Reading a predicted interface on a Cro/CI-family regulator

The most distinctive feature of this target site is a phenylalanine on the surface, a greasy aromatic ring with positively charged side chains nearby. The target is a transcriptional regulator of the Cro/CI family from Moritella, and the sequence shown may be one domain of it. The binder is a minibinder of 67 residues. Everything here about structure and binding is computed by prediction; none of it has been measured in a laboratory.

Target sequence: MSATEVKKTNSAGRNAIVSKRINLSRAEREALVIEVTVNMLKGTMTKGEALKYLRLNLFSVNQADYAKMVGISRKVLSEIENGKGNYTEAILQKAFRPLGMVVTVMPRDLAILDKARANS
Starting binder sequence: MKKTYFGLLPSENGASFTLLEWKDGKWQEISIDEFRAKISALSPNQVQMEIFEYPAPLEPPEDAKNE

Backbone model:
Amino acid sequence: MSATEVKKTNSAGRNAIVSKRINLSRAEREALVIEVTVNMLKGTMTKGEALKYLRLNLFSVNQADYAKMVGISRKVLSEIENGKGNYTEAILQKAFRPLGMVVTVMPRDLAILDKARANS
Amino acid sequence: MKKTYFGLLPSENGASFTLLEWKDGKWQEISIDEFRAKISALSPNQVQMEIFEYPAPLEPPEDAKNE
Repeated sequence: MSATEVKKTNSAGRNAIVSKRINLSRAEREALVIEVTVNMLKGTMTKGEALKYLRLNLFSVNQADYAKMVGISRKVLSEIENGKGNYTEAILQKAFRPLGMVVTVMPRDLAILDKARANS
Repeated sequence: MKKTYFGLLPSENGASFTLLEWKDGKWQEISIDEFRAKISALSPNQVQMEIFEYPAPLEPPEDAKNE
């Protein structure tokens, strides 16, 4: 009865779990998002550069395929990544959503942000 | 008009994700390599992507359900 649990674990469910692996570990993916966030806070990376970096390092897809993922044209995606063109906040939210990021308004004074986070 | 429906289910903390494809009336997990190969072979009007919120029920694609 319980002696056969190993068979079920090894052949059916565990293989599917292993096949879920995306190129990077969870810790590695988190580190990439932290790195990008730090660089944007420091002003050394624009949001377009961050989008390109994460598109390539998290998904490893070209612009045409990423555009299909998020439902925008490849031209619009290219403009966002290169800091060109005119696009709505709704389009930006679409572009960043698969990356686990949100476009929002933040205090310029990071000490205020720190206080807000401490009270959440 | 046959579309291919993909899904993205983020993990609880958003640091990872599961890629899905709607096949045989259910969402089934796919690898990132399989996802890249399939989406590359499809034109923009053949693809629709659902982005879920953890742990929302995995609803059928809107277009497939309503028609």

The phenylalanine is the target's F59. In the starting design, three binder side chains pack against it: L8 on strand 1, F17 on strand 2 and I32 on helix 1. Around it the target offers two kinds of surface. I22, M69 and P98 are greasy, while R29, K68 and R97 carry positive charge. Binder F35 and M49 both pack on M69, I39 reaches D65, K68 and M69, and I51 packs on R97 and P98. Binder R36 packs on S60 and V61. Each design below changes the baseline, meaning the best design so far, and the baseline moves only when a design ranks above it.

1. What happens when I32L/E53D/D63E is made in the starting design, touching helix 1, strand 4 and helix 2? Result: the design ranks better and becomes the baseline, so all three substitutions are carried forward. I32 packs on the target's I22 and F59, and L32 keeps F59 but not I22. E53 makes only slight contact with R97, whereas D53 forms a salt bridge with it. Residue 63 has no steady contact in either form. The new pairing of opposite charges probably helps, though the three substitutions are not separated.

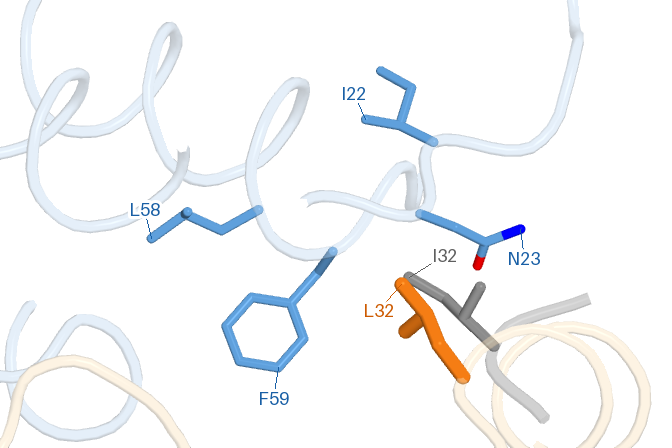
I32L in close-up, with the old side chain gray, the new one orange and target residues I22, N23, L58 and F59 blue. Here and below, any dashes link polar atoms that lie close in one sampled model; some don't hold up in repeat predictions, and the text doesn't count them.

2. How does the baseline respond to S16Q/F17Y/V47Q, in a loop, on strand 2 and on strand 4? Result: this design is predicted to bind far worse, and the baseline stands. Before the change, S16 lies lightly against R26 and R29, F17 packs on R29 and F59, and V47 packs on K68. Afterwards the model gives no reliable placement for any of the new side chains. One likely factor is added polarity at F17 and V47, both greasy positions, but the design cannot say which substitution matters most.

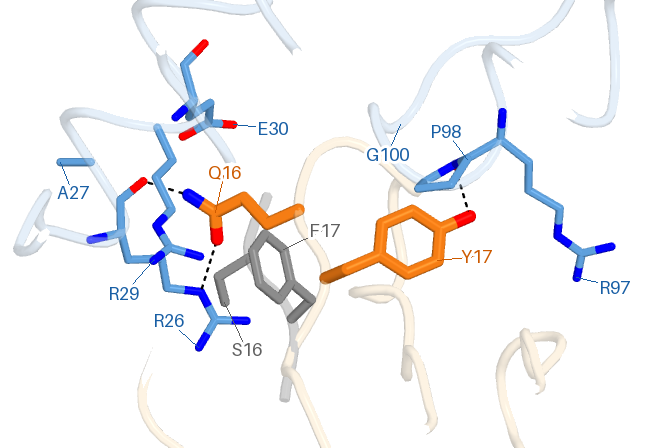
F17Y and S16Q in close-up, beside target residues R26, R29, E30, R97 and P98.

3. Does the interface tolerate R36K/S43V, the first on helix 1 and the second in a loop? Result: it ranks worse, so neither substitution is kept. The side chain of R36 hydrogen-bonds to the backbone of the target's S60 and packs on S60 and V61, while S43 only grazes K68. Neither replacement is placed with confidence. Lysine keeps the positive charge of arginine, so charge alone seems unlikely to explain a loss at position 36, and S43V may contribute.

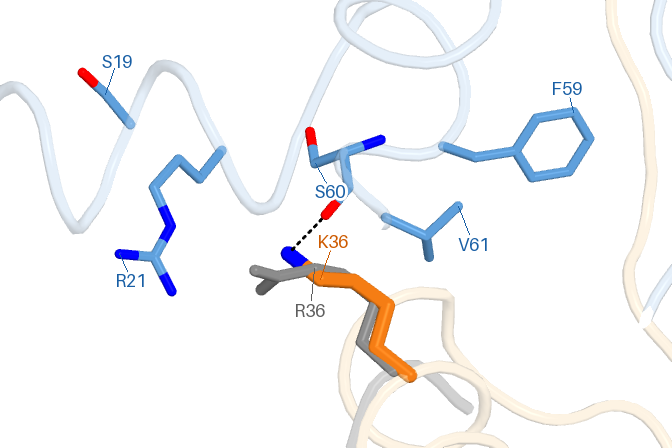
R36K in close-up, near target residues F59, S60 and V61.

4. What does L32M/L42F do, with one substitution on helix 1 and the other in the loop that follows? Result: the design scores below the baseline and is set aside. L32 packs on the target's F59, and L42 uses its backbone to hydrogen-bond with K68. The model is unsure where M32 and F42 sit. Because the L42 bond comes from the backbone, a new side chain need not remove it, and the contacts leave the cause of the predicted loss open.

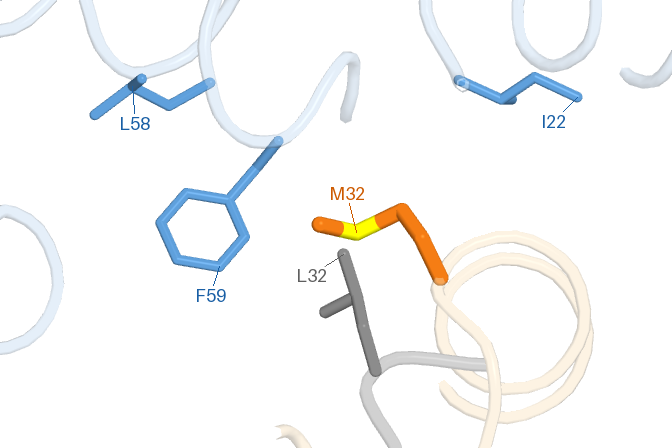
L32M in close-up, with target residues I22, L58 and F59.

5. How does F35L/I51W fare, changing helix 1 and strand 4 together? Result: a predicted loss, and the baseline is unchanged. F35 packs on the target's M69. I51 packs on R97 and P98 and also makes a backbone hydrogen bond to R97. No dependable contacts can be read for L35 or W51. Size may matter at both places, since leucine is smaller than phenylalanine and tryptophan is much larger than isoleucine, but the two effects cannot be told apart.

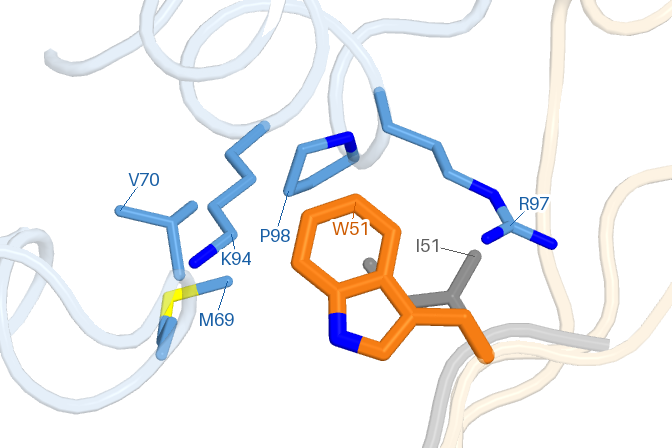
I51W in close-up, with the variant laid onto the earlier design's pose, near target residues M69, R97 and P98.

6. What follows from L42F/M49L, which pairs the loop position with one on strand 4? Result: it ranks far lower than the baseline, which is retained. L42 supplies the backbone hydrogen bond to K68, and M49 packs on the target's M69. The replacements have no trustworthy placement. Leucine is greasy like methionine but shorter, so it may fill the space beside M69 less well. L42F, also part of design 4, could be responsible too.

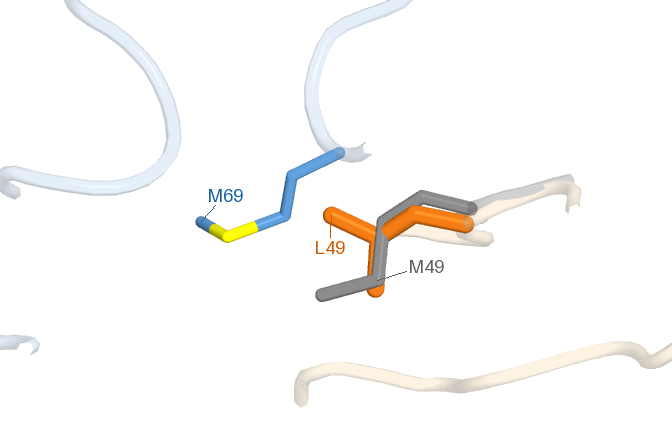
M49L in close-up, beside target residue M69.

7. How does the binder take F17Y/F35E, on strand 2 and helix 1? Result: the design is predicted to bind far worse, and both phenylalanines stay. F17 packs on the target's R29 and F59, and F35 packs on M69. The model cannot settle either new side chain. Glutamate probably suits position 35 poorly, because it puts a negative charge where a greasy ring had met greasy M69. F17Y may add to the loss.

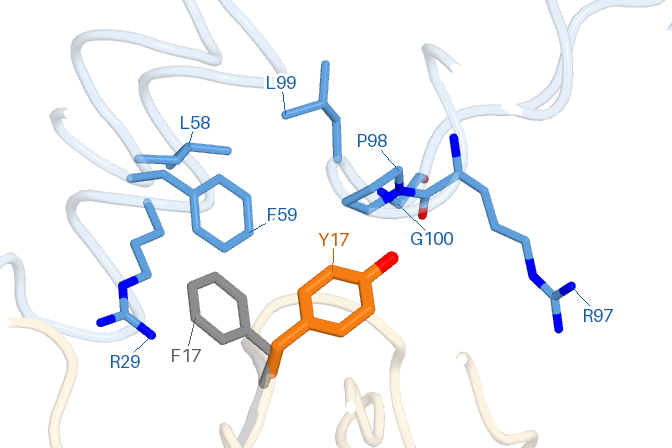
F17Y in close-up, with the variant laid onto the earlier design's pose, near target residues R29, L58, F59 and P98.

8. What changes with P10F/S16D, on strand 1 and in the loop before strand 2? Result: the design scores above the baseline and replaces it, carrying both substitutions forward. P10 has no steady contact with the target, while F10 packs on R97, P98 and G100. S16 only brushes R26 and R29, whereas D16 packs on R26 and forms salt bridges with both arginines. I51 loses its backbone hydrogen bond to R97. The negative charge facing two positive ones is a plausible source of the gain, but F10 arrives in the same design and may share it.

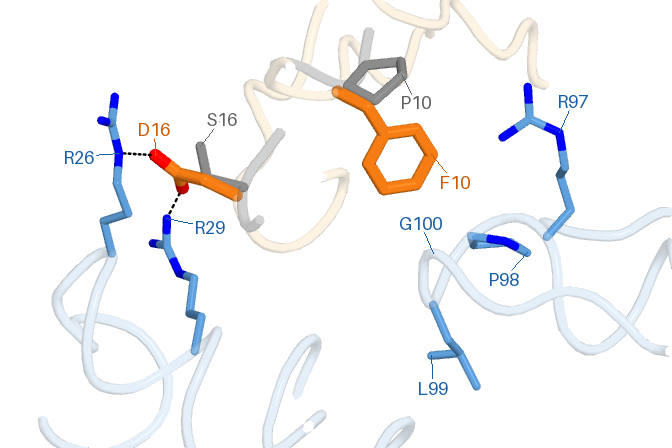
S16D and P10F in close-up, with target residues R26, R29, R97, P98 and G100.

9. What does M49F do when made alone on strand 4? Result: it ranks worse, and M49 stays in the baseline. Both M49 and F49 pack on the target's M69, so the direct contact survives. Elsewhere, N13 loses its hydrogen bond to E30 and I39 no longer packs on M69. The bulkier, more rigid ring perhaps fits this spot less comfortably than methionine.

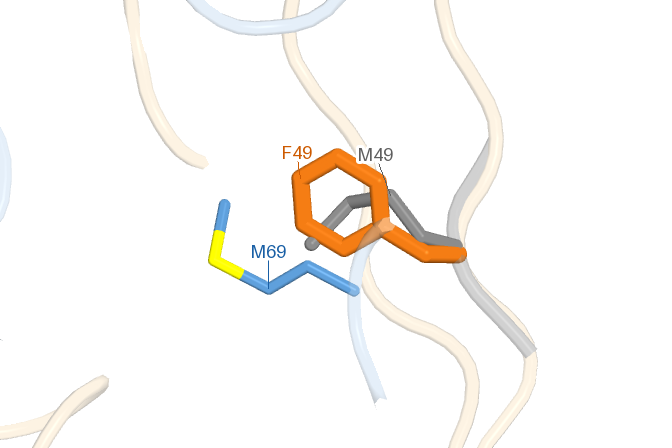
M49F in close-up, against target residue M69.

10. What is the effect of F10L, a single substitution on strand 1? Result: a large predicted gain, and L10 enters the baseline. F10 packs on the target's R97, P98 and G100, while L10 touches the same residues only lightly. Two other contacts also disappear: L32 with I22, and I39 with M69. The contacts therefore do not explain the improvement, since there are fewer of them. Leucine is smaller than phenylalanine, but whether that is the cause remains open.

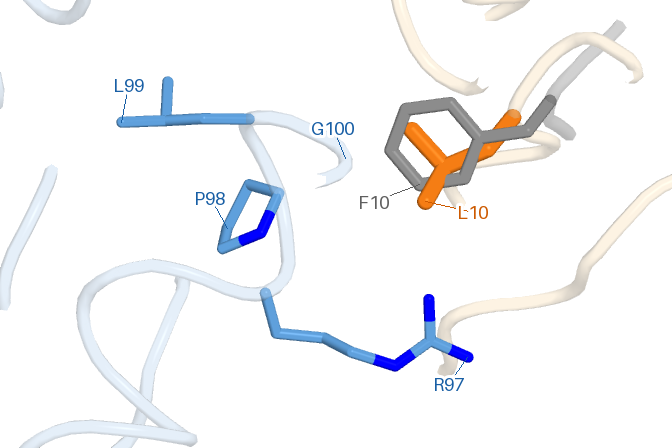
F10L in close-up, near target residues R97, P98 and G100.

11. How does N13S/M49F behave, combining a loop position with strand 4? Result: the design ranks lower, and the baseline is kept. N13 hydrogen-bonds to the target's E30, but S13 makes only slight contact there. F49 packs on M69, as M49 does. Serine's shorter side chain may reach E30 less well. M49F also ranked worse alone on an earlier baseline, so N13S need not be the only cause.

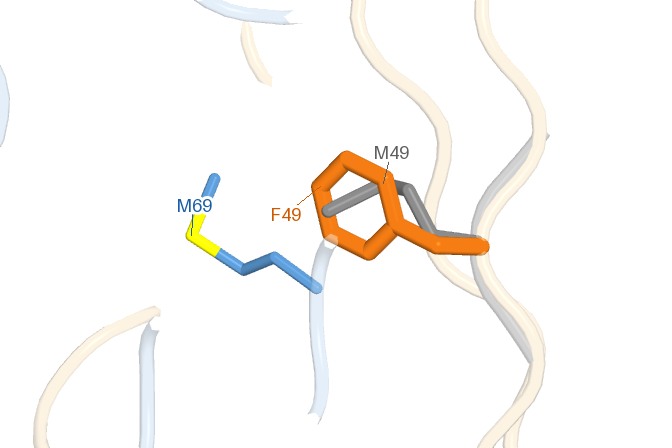
M49F in close-up, with the old binder laid onto the new pose, beside target residue M69.

12. What happens with L8A/S40K/M49F, on strand 1, helix 1 and strand 4? Result: it is predicted to bind far worse, and none of the three is adopted. L8 packs on the target's F59 and P98, while A8 has no steady contact. S40 lies lightly against D65 and K68, and K40 does much the same while also touching N62. F49 still packs on M69. The binder's predicted position shifts, and D16 gains packing on R29. Losing most of a greasy side chain beside F59 is a likely contributor, though the design does not isolate it.

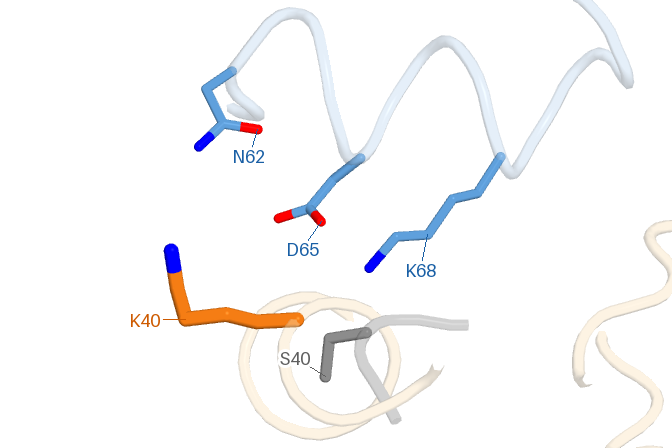
S40K in close-up, with target residues N62, D65 and K68.

13. What does A15I do in the loop before strand 2? Result: this single substitution ranks far worse, and A15 remains. A15 packs on the target's E30 and V33. I15 keeps both contacts and adds R29, yet the binder's predicted position shifts. Isoleucine is much larger than alanine, so crowding is a reasonable inference.

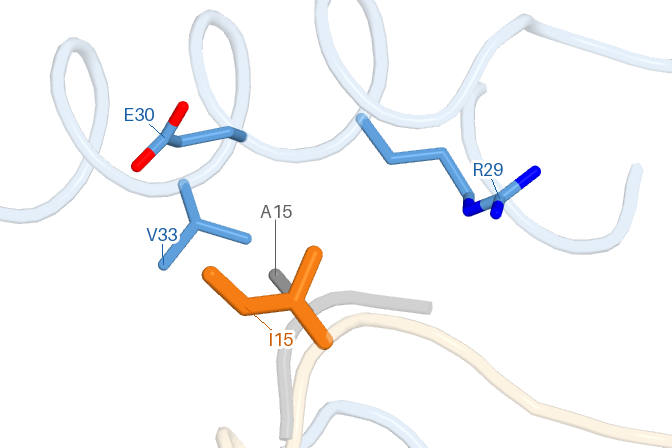
A15I in close-up, among target residues R29, E30 and V33.

14. How does I39L compare with the baseline on helix 1? Result: the two rank about the same, so the baseline keeps I39. I39 packs on the target's D65 and K68 and makes a backbone hydrogen bond to K68. L39 retains all of this and adds packing on M69, although the binder's predicted position shifts. Isoleucine and leucine are alike in size and greasiness, which fits the even outcome.

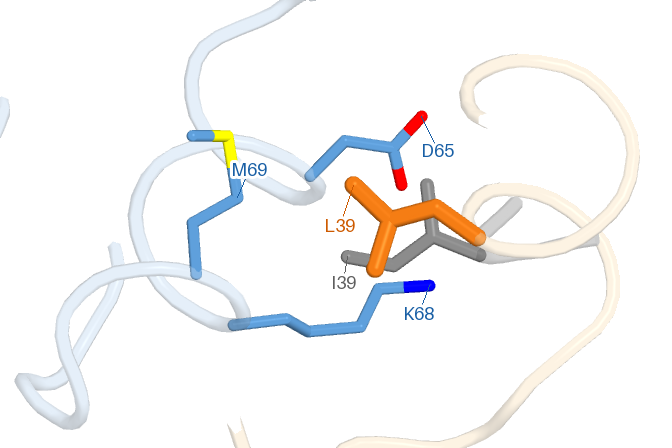
I39L in close-up, with target residues D65, K68 and M69.

15. What comes of S11D, which puts a negative charge in the loop after strand 1? Result: the design scores below the baseline, and S11 stays. S11 makes slight contact with the target's R26, while D11 forms a salt bridge with it. That looks favorable on its own, so the listed contacts do not account for the predicted loss.

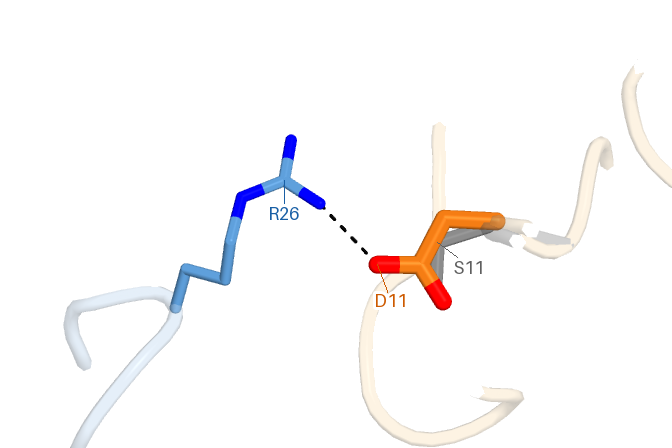
S11D in close-up, facing target residue R26.

16. What does L10V/D16S/F35V do across strand 1, the nearby loop and helix 1? Result: it ranks far below the baseline, which is left unchanged. L10 lightly touches the target's R97, P98 and G100, D16 packs on R26 and has a salt bridge with R29, and F35 packs on M69. None of the replacements is placed reliably. Serine removes the negative charge facing the arginines, which probably hurts, but the share of each substitution is unknown.

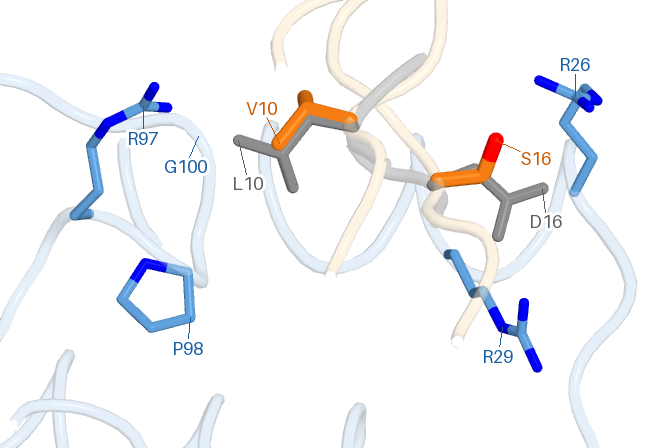
D16S and L10V in close-up, with the variant laid onto the earlier design's pose, near target residues R26, R29, R97 and P98.

The best design overall is the baseline set by design 10. It ranks far better than the start and differs from it by P10L/S16D/I32L/E53D/D63E.

Final binder sequence: MKKTYFGLLLSENGADFTLLEWKDGKWQEISLDEFRAKISALSPNQVQMEIFDYPAPLEPPEEAKNE

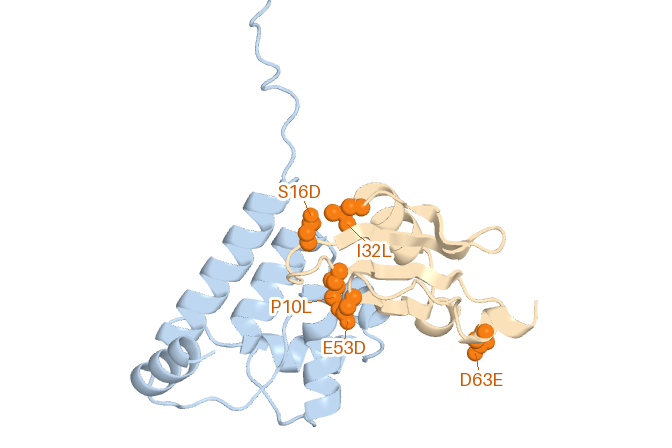
The whole final complex, with the target pale blue, the binder pale orange and the side chains that differ from the start shown as orange spheres.

What does this target want from a binder? Around F59, the predictions favor greasy side chains: L8, F17 and L32. Tyrosine at 17 appears only in designs that rank far worse, always with other substitutions. Beside M69 they favor F35 and M49. M49F ranks worse even alone, while the evidence against leucine at 49 and against leucine, valine or glutamate at 35 comes from combinations. I51 packs on R97 and P98, and at position 39 isoleucine and leucine serve about equally well.

Charge is favored in particular places. D16 faces R26 and R29, and D53 pairs with R97; both came in with other substitutions, so their separate value is uncertain. An added salt bridge is no guarantee, as S11D shows. R36 seems worth keeping for S60 and V61, and N13 for E30, though both were tested only in combinations. A15 should stay small. At position 10, leucine is clearly favored over phenylalanine, for reasons the contacts do not reveal. The main things to avoid are extra bulk at 15, an aromatic ring at 49, and polar or charged replacements where the binder meets F59 and M69.